# Designing a nanobody against an Amycolatopsis DUF1508 protein

The target is a DUF1508 domain-containing protein from Amycolatopsis, or possibly one domain of it: MKNADDRRPGNVRTPRFQLIGGHDGSTRWRLLGSNNVSLGLGVVDYRDSTECATAIQWLCRNLSRTRMDLTHLNGIQWRWVLHSGSGPIATATRPYGRKIEAKRGYERFVAAVGIAAESGSDGRILDWRAKYRLDSPP

The starting binder is a nanobody (VHH): EVQLVESGGGLVQAGGSLRLSCAASGSISSIFMEGWYRQAPGKQRVVVASILSSGTAIYSNSVKGRFTISRDNAKNTVYLQMNSLKPEDTAVYYCWLLDDDLNSYWGQGTQVTVSS

Backbone model:
């Protein structure tokens, strides 16, 4: 029987973190899925890429110490928000129309964190992109 | 473009209180999160308190029970009530806003100095 691996085209990528730089040298991150769709964004502006990378590594090692809340936006949309003991650290890249979709989006984010952590080398989990404003659509 | 203006910083004795304000102006379509960060000399900027558009407030452990974040939607203003201030609260406090498109905006900062 043909294995699913035989049908993996060269355009499928491992989930991975990507650094996004700001005008002022600040850095944020996003987590890209295997289809290059952003599954989530860091909400903290870090001083530099080293701080941002440290925060990513902390997240990868300490996901069980975080808590997710579902936030209802303007009465019609939902986002998941991930909190550490010191405050919010990540959110969905885009809102969802239904609460269950946001929850499932979070589950995909969590799975992708695990894969990115396992496949990223020490100091090599990061992909750099000049900030296009964290706000600009792909 | 969104502009954030902080006010209310200053010098206060330990045990005292201050109320910081952050007024947002400009082309504000929708607000996802707002909050306050602080940066002490030689230290990294860290989150102090944040408030989601739902009204849920989140505090760092170092300020829980002493600080209260709140929002006046009519004025597009977020406040930080800081009670029982300690010398270690001395820092520049920055207002922060994240809109629904995840655009991040920062204020210029306001100095808070707590004397022992």
């Amino acid at each position: 029987m043909k294995n699913a691996d035989d049908r993996r085209p060269g355009n499928v990528r491992t989930p991975r973190f990507q650094l996004i730089g700001g005008h002022d040298g600040s850095t944020r991150w996003r987590l890209l899925g295997s289809n290059n769709v952003s599954l989530g964004l860091g909400v903290v502006d870090y001083r530099d890429s080293t701080e941002c990378a440290t925060a990513i590594q902390w997240l990868c090692r300490n996901l069980s110490r975080t808590r997710m809340d579902l936030t209802h936006l303007n009465g019609i949309q939902w986002r998941w928000v991930l909190h550490s003991g010191s405050g919010p650290i990540a959110t969905a890249t885009r809102p969802y129309g239904r609460k269950i979709e946001a929850k499932r989006g979070y589950e995909r984010f969590v799975a992708a964190v695990g894969i990115a952590a396992e496949s990223g080398s020490d100091g090599r989990i990061l992909d750099w992109r000049a900030k296009y404003r964290l706000d600009s659509p792909p | 473009e969104v502009q954030l203006v902080e006010s209310g910083g200053g010098l206060v004795q330990a045990g005292g209180s201050l109320r910081l304000s952050c007024a947002a102006s400009g082309s504000i379509s929708s607000i996802f999160m707002e909050g306050w960060y602080r940066q002490a000399p030689g230290k990294q900027r860290v989150v102090v308190a944040s408030i989601l558009s739902s009204g849920t407030a989140i505090y760092s452990n170092s300020v829980k029970g002493r600080f209260t974040i709140s929002r006046d939607n009519a004025k597009n203003t977020v406040y930080l009530q800081m009670n029982s201030l300690k010398p270690e609260d001395t820092a520049v406090y920055y207002c922060w806003l994240l809109d629904d498109d995840l655009n991040s905006y920062w204020g210029q900062g306001t100095q808070v100095t707590v004397s022992s």

The site consists of strands and adjoining loops of the target. The strands contribute residues such as R28, L41, T71, L73, R79, V81, H83 and T91, and the loops add V43, D45, N74, S86, P88 and T93. The nanobody meets this mix of nonpolar, polar and charged groups with its CDR loops and part of its framework. Its residues are numbered sequentially along the chain, without an antibody numbering scheme.

Every structure and binding effect described here is computed, and none is measured. Each variant adds one mutation to the running best and is compared with it.

## The end of CDR3 and the CDR1 contact patch

The first variant, N103→H, changes a CDR3 residue that makes no steady contact with the target. The mutation is predicted to be tolerated, with no real gain, and the starting design remains the running best. The histidine only grazes the target's D135. Elsewhere, binder S60 comes to rest against the target's S86, while binder Q44 leaves the target's E51. Position 103 probably lies too far toward the rim for these small rearrangements to matter.

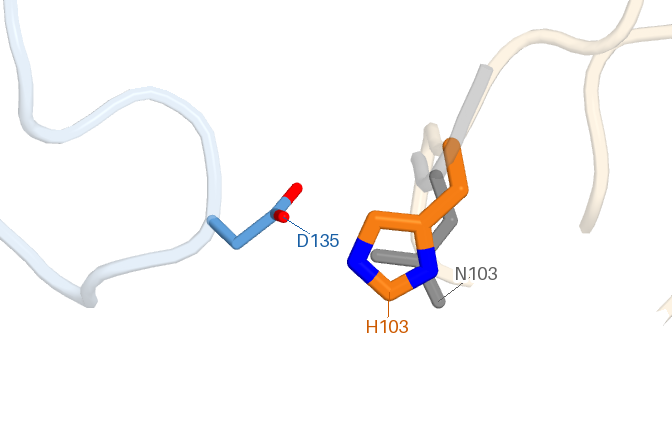
N103→H is shown near the target's D135, with the old side chain in gray, the new one in orange and target residues in blue. The close-ups each come from a single predicted structure, whose polar contacts are dashed; the description keeps to bonds found in a majority of the models.

In CDR1, M33→W replaces a methionine that lies against the target's V81 and P88. This variant is predicted to bind far better and becomes the running best. The tryptophan keeps those contacts and reaches the target's H83 as well. Binder V47 gains contact with the target's G87 and binder W96 with its P88, although binder Q44 parts from the target's E51. A broad, rigid indole ring likely covers this patch of valine, histidine and proline more fully than a flexible methionine can.

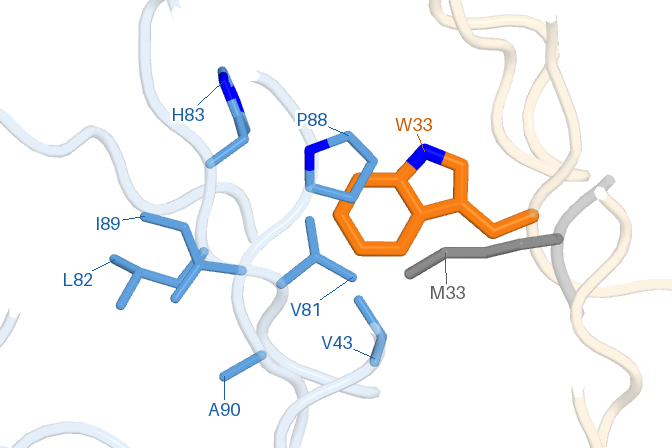
M33→W is shown among target residues including V81, H83 and P88.

S104→R alters a CDR3 serine that forms a hydrogen bond with the target's D45. The mutation is computed to be highly unfavorable and is dropped. The variant has no reliable binding pose, so its contacts cannot be read. Arginine might seem a natural partner for aspartate, but its long side chain may not fit where serine does, and the target's nearby R28 could repel it. A complementary charge helps only if there is room to place it.

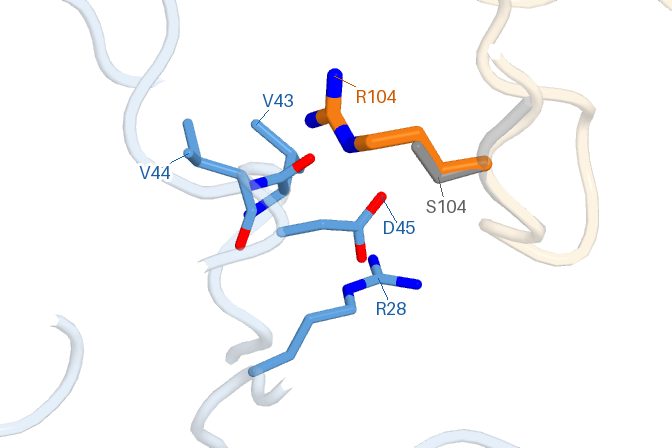
S104→R is laid onto the earlier design's pose, beside the target's R28, V43, V44 and D45.

Back in CDR1, F32→T exchanges a phenylalanine that sits against the target's L73, R79, V81 and T91. The variant is predicted to bind worse, so phenylalanine stays. Threonine makes only faint contact with the target's L73, R79 and V81. Binder S53 and S54 gain hydrogen bonds to the target's T71, which suggests that a smaller residue lets CDR2 move closer. Those bonds apparently do not make up for putting a partly polar side chain on a largely nonpolar patch.

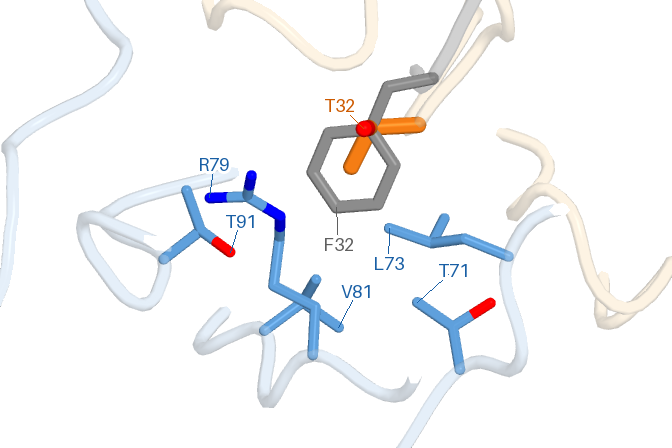
F32→T is shown with the target's T71, L73, R79, V81 and T91.

N103→I tests a nonpolar residue in place of the asparagine, which in the running best just brushes the target's R28. Predicted binding is essentially unchanged, and the mutation is not kept. Isoleucine is no more engaged with that arginine. Binder W96, D100 and L102 lose contacts with the target's V43, R79 and T93, respectively, at no evident cost. A hydrophobic group seems to offer little where it has no surface to bury itself against.

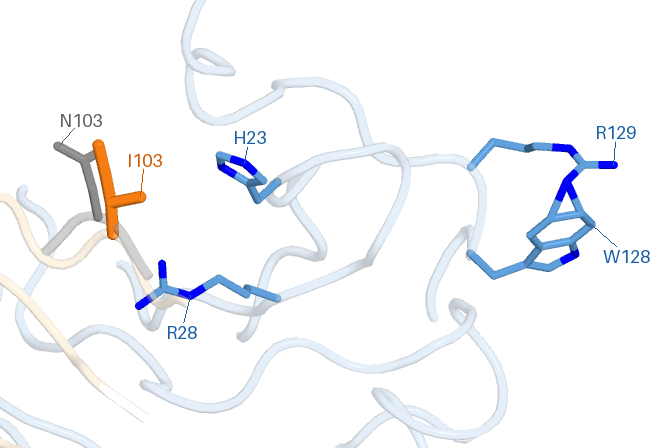
N103→I is shown near the target's H23, R28, W128 and R129.

## CDR2 and the strand surface under CDR1 and CDR3

S50→A removes the hydroxyl from a CDR2 serine that has only slight contact with the target's P88. This small mutation is predicted to be severely damaging and is set aside. No dependable pose emerges for the variant, and the serine's contacts with the target do not explain the result. The hydroxyl might support the nanobody's own structure near the interface, but that is conjecture.

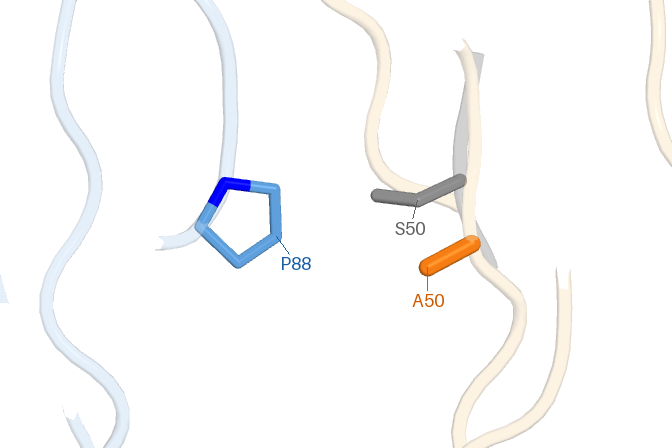
S50→A is shown next to the target's P88.

Further along CDR2, S54→G takes the side chain from a serine that lightly touches the target's T71. The mutation is computed to be neutral, leaving the running best as it is. Glycine skims the target's H72, and binder V47 gains contact with the target's P88. In this design, the side chain at position 54 appears to contribute little.

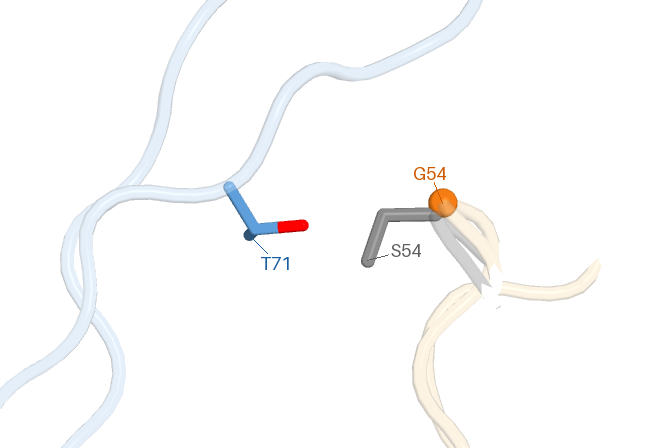
S54→G is shown beside the target's T71.

F32→G strips away the ring that covers the target's L73, R79, V81 and T91. The variant is predicted to bind much worse and is discarded. Glycine has no lasting contact with the target, although binder L52 now reaches the target's D69. As with threonine, CDR2 gains something when position 32 shrinks, but the uncovered patch probably costs far more. The added backbone flexibility of glycine may also loosen CDR1.

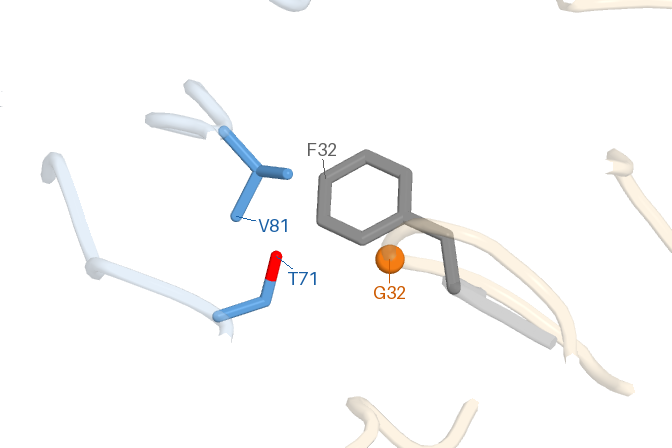
F32→G is shown with the target's T71 and V81, with the old binder laid onto the new pose.

L102→S changes a CDR3 leucine that nestles among the target's L41, R79, T91 and T93 while its backbone forms a hydrogen bond with the target's R28. The substitution is computed to be strongly unfavorable, and leucine is retained. The binder can no longer be placed on the target with any certainty. Leucine likely acts as a hydrophobic anchor, filling space between another leucine, the threonines and the aliphatic stem of an arginine. Serine is too short and polar for that job.

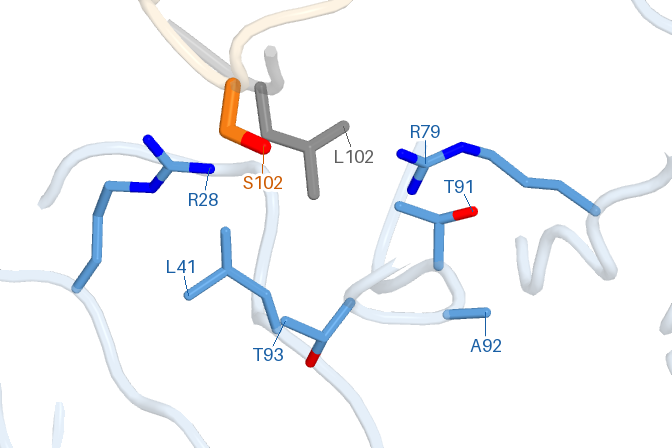
L102→S is laid onto the earlier design's pose, among the target's R28, L41, R79, T91, A92 and T93.

F32→D puts a negative charge where the phenylalanine contacts the target's L73, R79, V81 and T91. The mutation is predicted to be very damaging and is not carried forward. This variant also lacks a well-defined pose. A salt bridge with the target's R79 is conceivable, but the cost of stripping water from a carboxylate beside the target's L73 and V81 probably dominates.

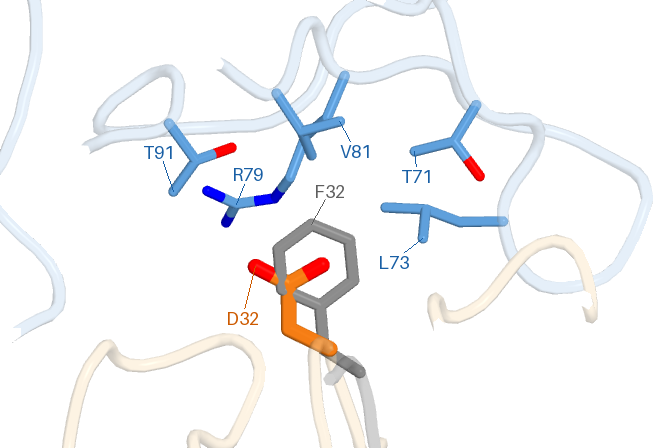
F32→D is laid onto the earlier design's pose, facing the target's T71, L73, R79, V81 and T91.

N103→Q lengthens, by one methylene, the asparagine that grazes the target's R28. It is predicted to be tolerated without benefit, so the running best stands. Glutamine finds no stable partner on the target, and binder D100 loses its backbone hydrogen bond to the target's R79. Histidine, isoleucine and glutamine all fare alike here, as would be expected of a position facing mostly solvent.

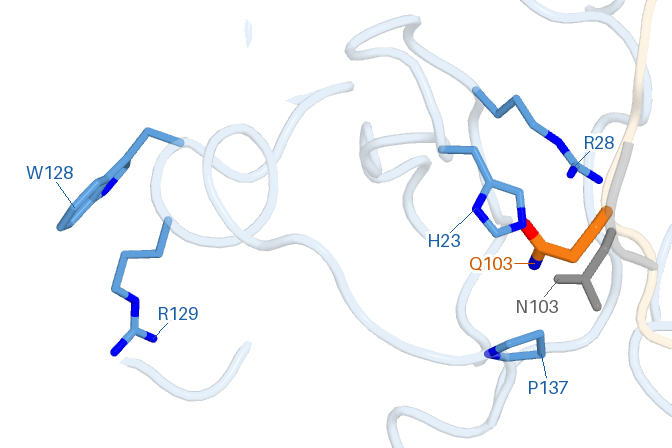
N103→Q is shown near the target's H23, R28, W128, R129 and P137.

F32→V places a small, branched hydrocarbon where the ring meets the target's L73, R79, V81 and T91. This variant is predicted to bind better and becomes the running best, now carrying M33→W + F32→V. Valine holds on to the target's L73 and R79 while giving up V81 and T91. Binder L52 settles against the target's D69 and T71, and binder S53 gains a hydrogen bond to T71.

The comparison with threonine is useful because the two residues have nearly the same shape, with a methyl in valine where threonine has a hydroxyl. Both seem to make room for CDR2, but only valine keeps firm nonpolar contact. Glycine and aspartate cannot supply that contact, while phenylalanine supplies it but may hold CDR2 away.

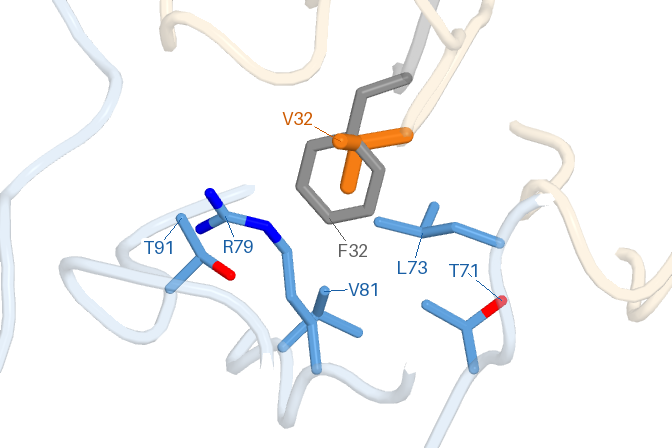
F32→V is shown with the target's T71, L73, R79, V81 and T91.

## The H83 patch, the T71 strand and the middle of CDR3

W33→A cuts back the tryptophan that spans the target's V81, H83 and P88. The mutation is computed to be highly unfavorable, and tryptophan stays. Alanine makes no persistent contact, the pose shifts, and binder L52, S53 and S54 all lose contacts with the target's T71. Alanine, methionine and tryptophan thus improve in order of size. The large ring probably both buries surface and sets the orientation that CDR2 depends on.

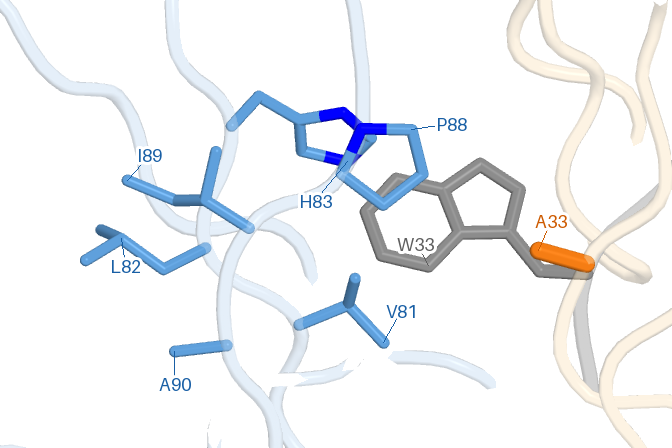
W33→A is shown among target residues including V81, H83 and P88.

D100→Y replaces a CDR3 aspartate that engages the target's R79 through a salt bridge and a backbone hydrogen bond. The variant is predicted to bind about as well as the running best and is not adopted. Tyrosine keeps the backbone bond, lies against the target's L73, Q77 and P95, and forms a hydrogen bond with that glutamine. These new contacts plausibly offset the lost salt bridge, so a negative charge does not appear essential here.

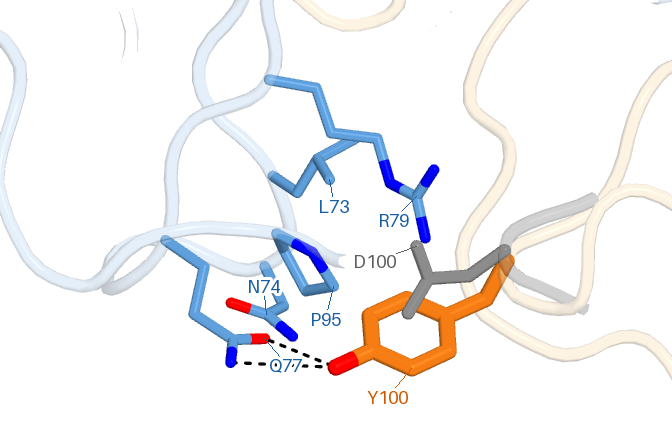
D100→Y is shown with the target's L73, N74, Q77, R79 and P95.

S53→V changes a CDR2 serine whose backbone and side chain form hydrogen bonds with the target's T71, and which also bonds to the backbone of the target's H72. The variant is predicted to bind worse, so serine is kept. Valine makes only glancing contact with the target's T71, H72 and L73. Binder L52 and S54 lose contacts with T71, and binder V32 comes off the target's L73. The strand offers polar partners at this spot, and a branched side chain with no hydroxyl probably both leaves them unsatisfied and pushes the loop away.

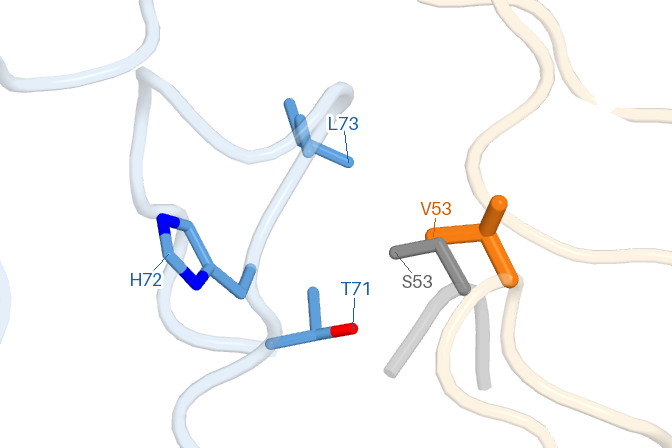
S53→V is shown beside the target's T71, H72 and L73.

L102→G removes the side chain that sits among the target's L41, R79, T91 and T93, at the position whose backbone bonds to the target's R28. The mutation is predicted to be severely damaging and is dropped. As with serine, no trustworthy pose results. Glycine could in principle still make the backbone bond, so the two variants together suggest that the leucine side chain is what holds this part of CDR3 in place.

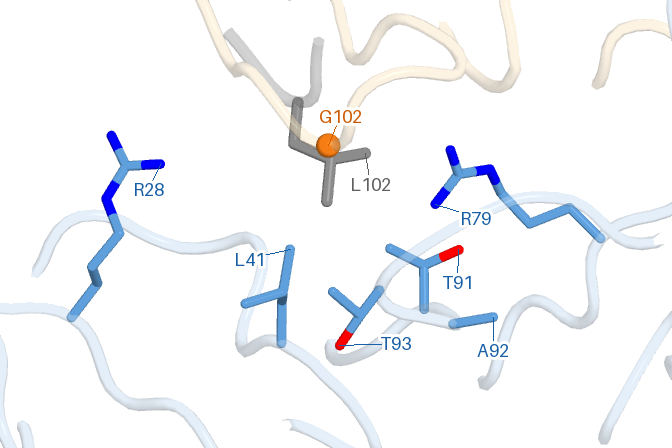
L102→G is laid onto the earlier design's pose, among the target's R28, L41, R79, T91, A92 and T93.

L98→F enlarges a CDR3 leucine that rests on the target's V43. The mutation is computed to be neither favorable nor unfavorable, and the running best is unchanged. Phenylalanine keeps that contact and extends to the target's T91, but binder L102 loses its own contacts with the target's R79 and T91. The two side chains seem to compete for the same surface, so the added bulk only redistributes the packing.

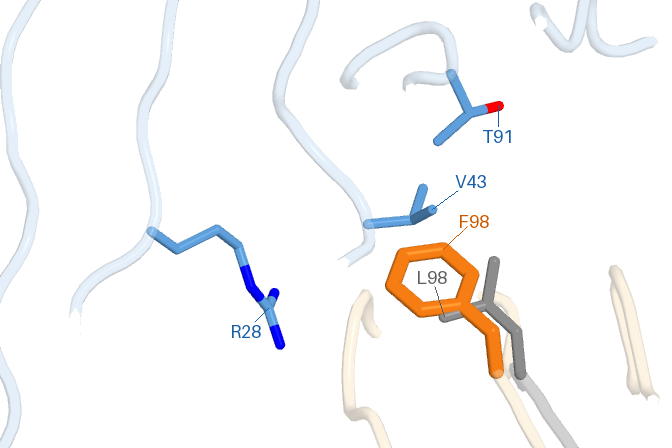
L98→F is shown with the target's R28, V43 and T91.

## What the target wants from a binder

The best design overall carries M33→W + F32→V: EVQLVESGGGLVQAGGSLRLSCAASGSISSIVWEGWYRQAPGKQRVVVASILSSGTAIYSNSVKGRFTISRDNAKNTVYLQMNSLKPEDTAVYYCWLLDDDLNSYWGQGTQVTVSS

It is predicted to bind far better than the starting nanobody, and its interface is modelled with confidence.

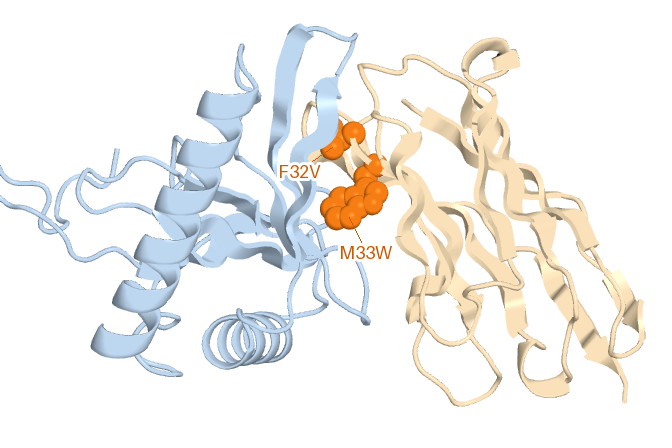
The final complex is shown with the target in pale blue, the binder in pale orange and the side chains that differ from the start as orange spheres.

The predictions favor nonpolar side chains matched in size to each patch of the target. Binder position 33 does best with a large aromatic, tryptophan, across the target's V81, H83 and P88. Position 102 favors its leucine among the target's L41, R79, T91 and T93. Position 32 prefers a compact valine against the target's L73 and R79, apparently because it leaves room for CDR2. There, a small hydrogen-bonding residue is favored at position 53, where serine pairs with the target's T71 and H72.

The predictions argue against glycine, threonine or aspartate at binder position 32, alanine at 33, valine at 53, serine or glycine at 102, and arginine at 104. They also favor keeping binder S50, despite its slight contact with the target.

Binder position 103 is the most permissive of those tested, and tyrosine at 100 and phenylalanine at 98 are tolerated without predicted gain. Glycine at 54 is tolerated too, but only tested with F32 still present. In the final design S54 forms hydrogen bonds with the target's T71, so that tolerance may not carry over.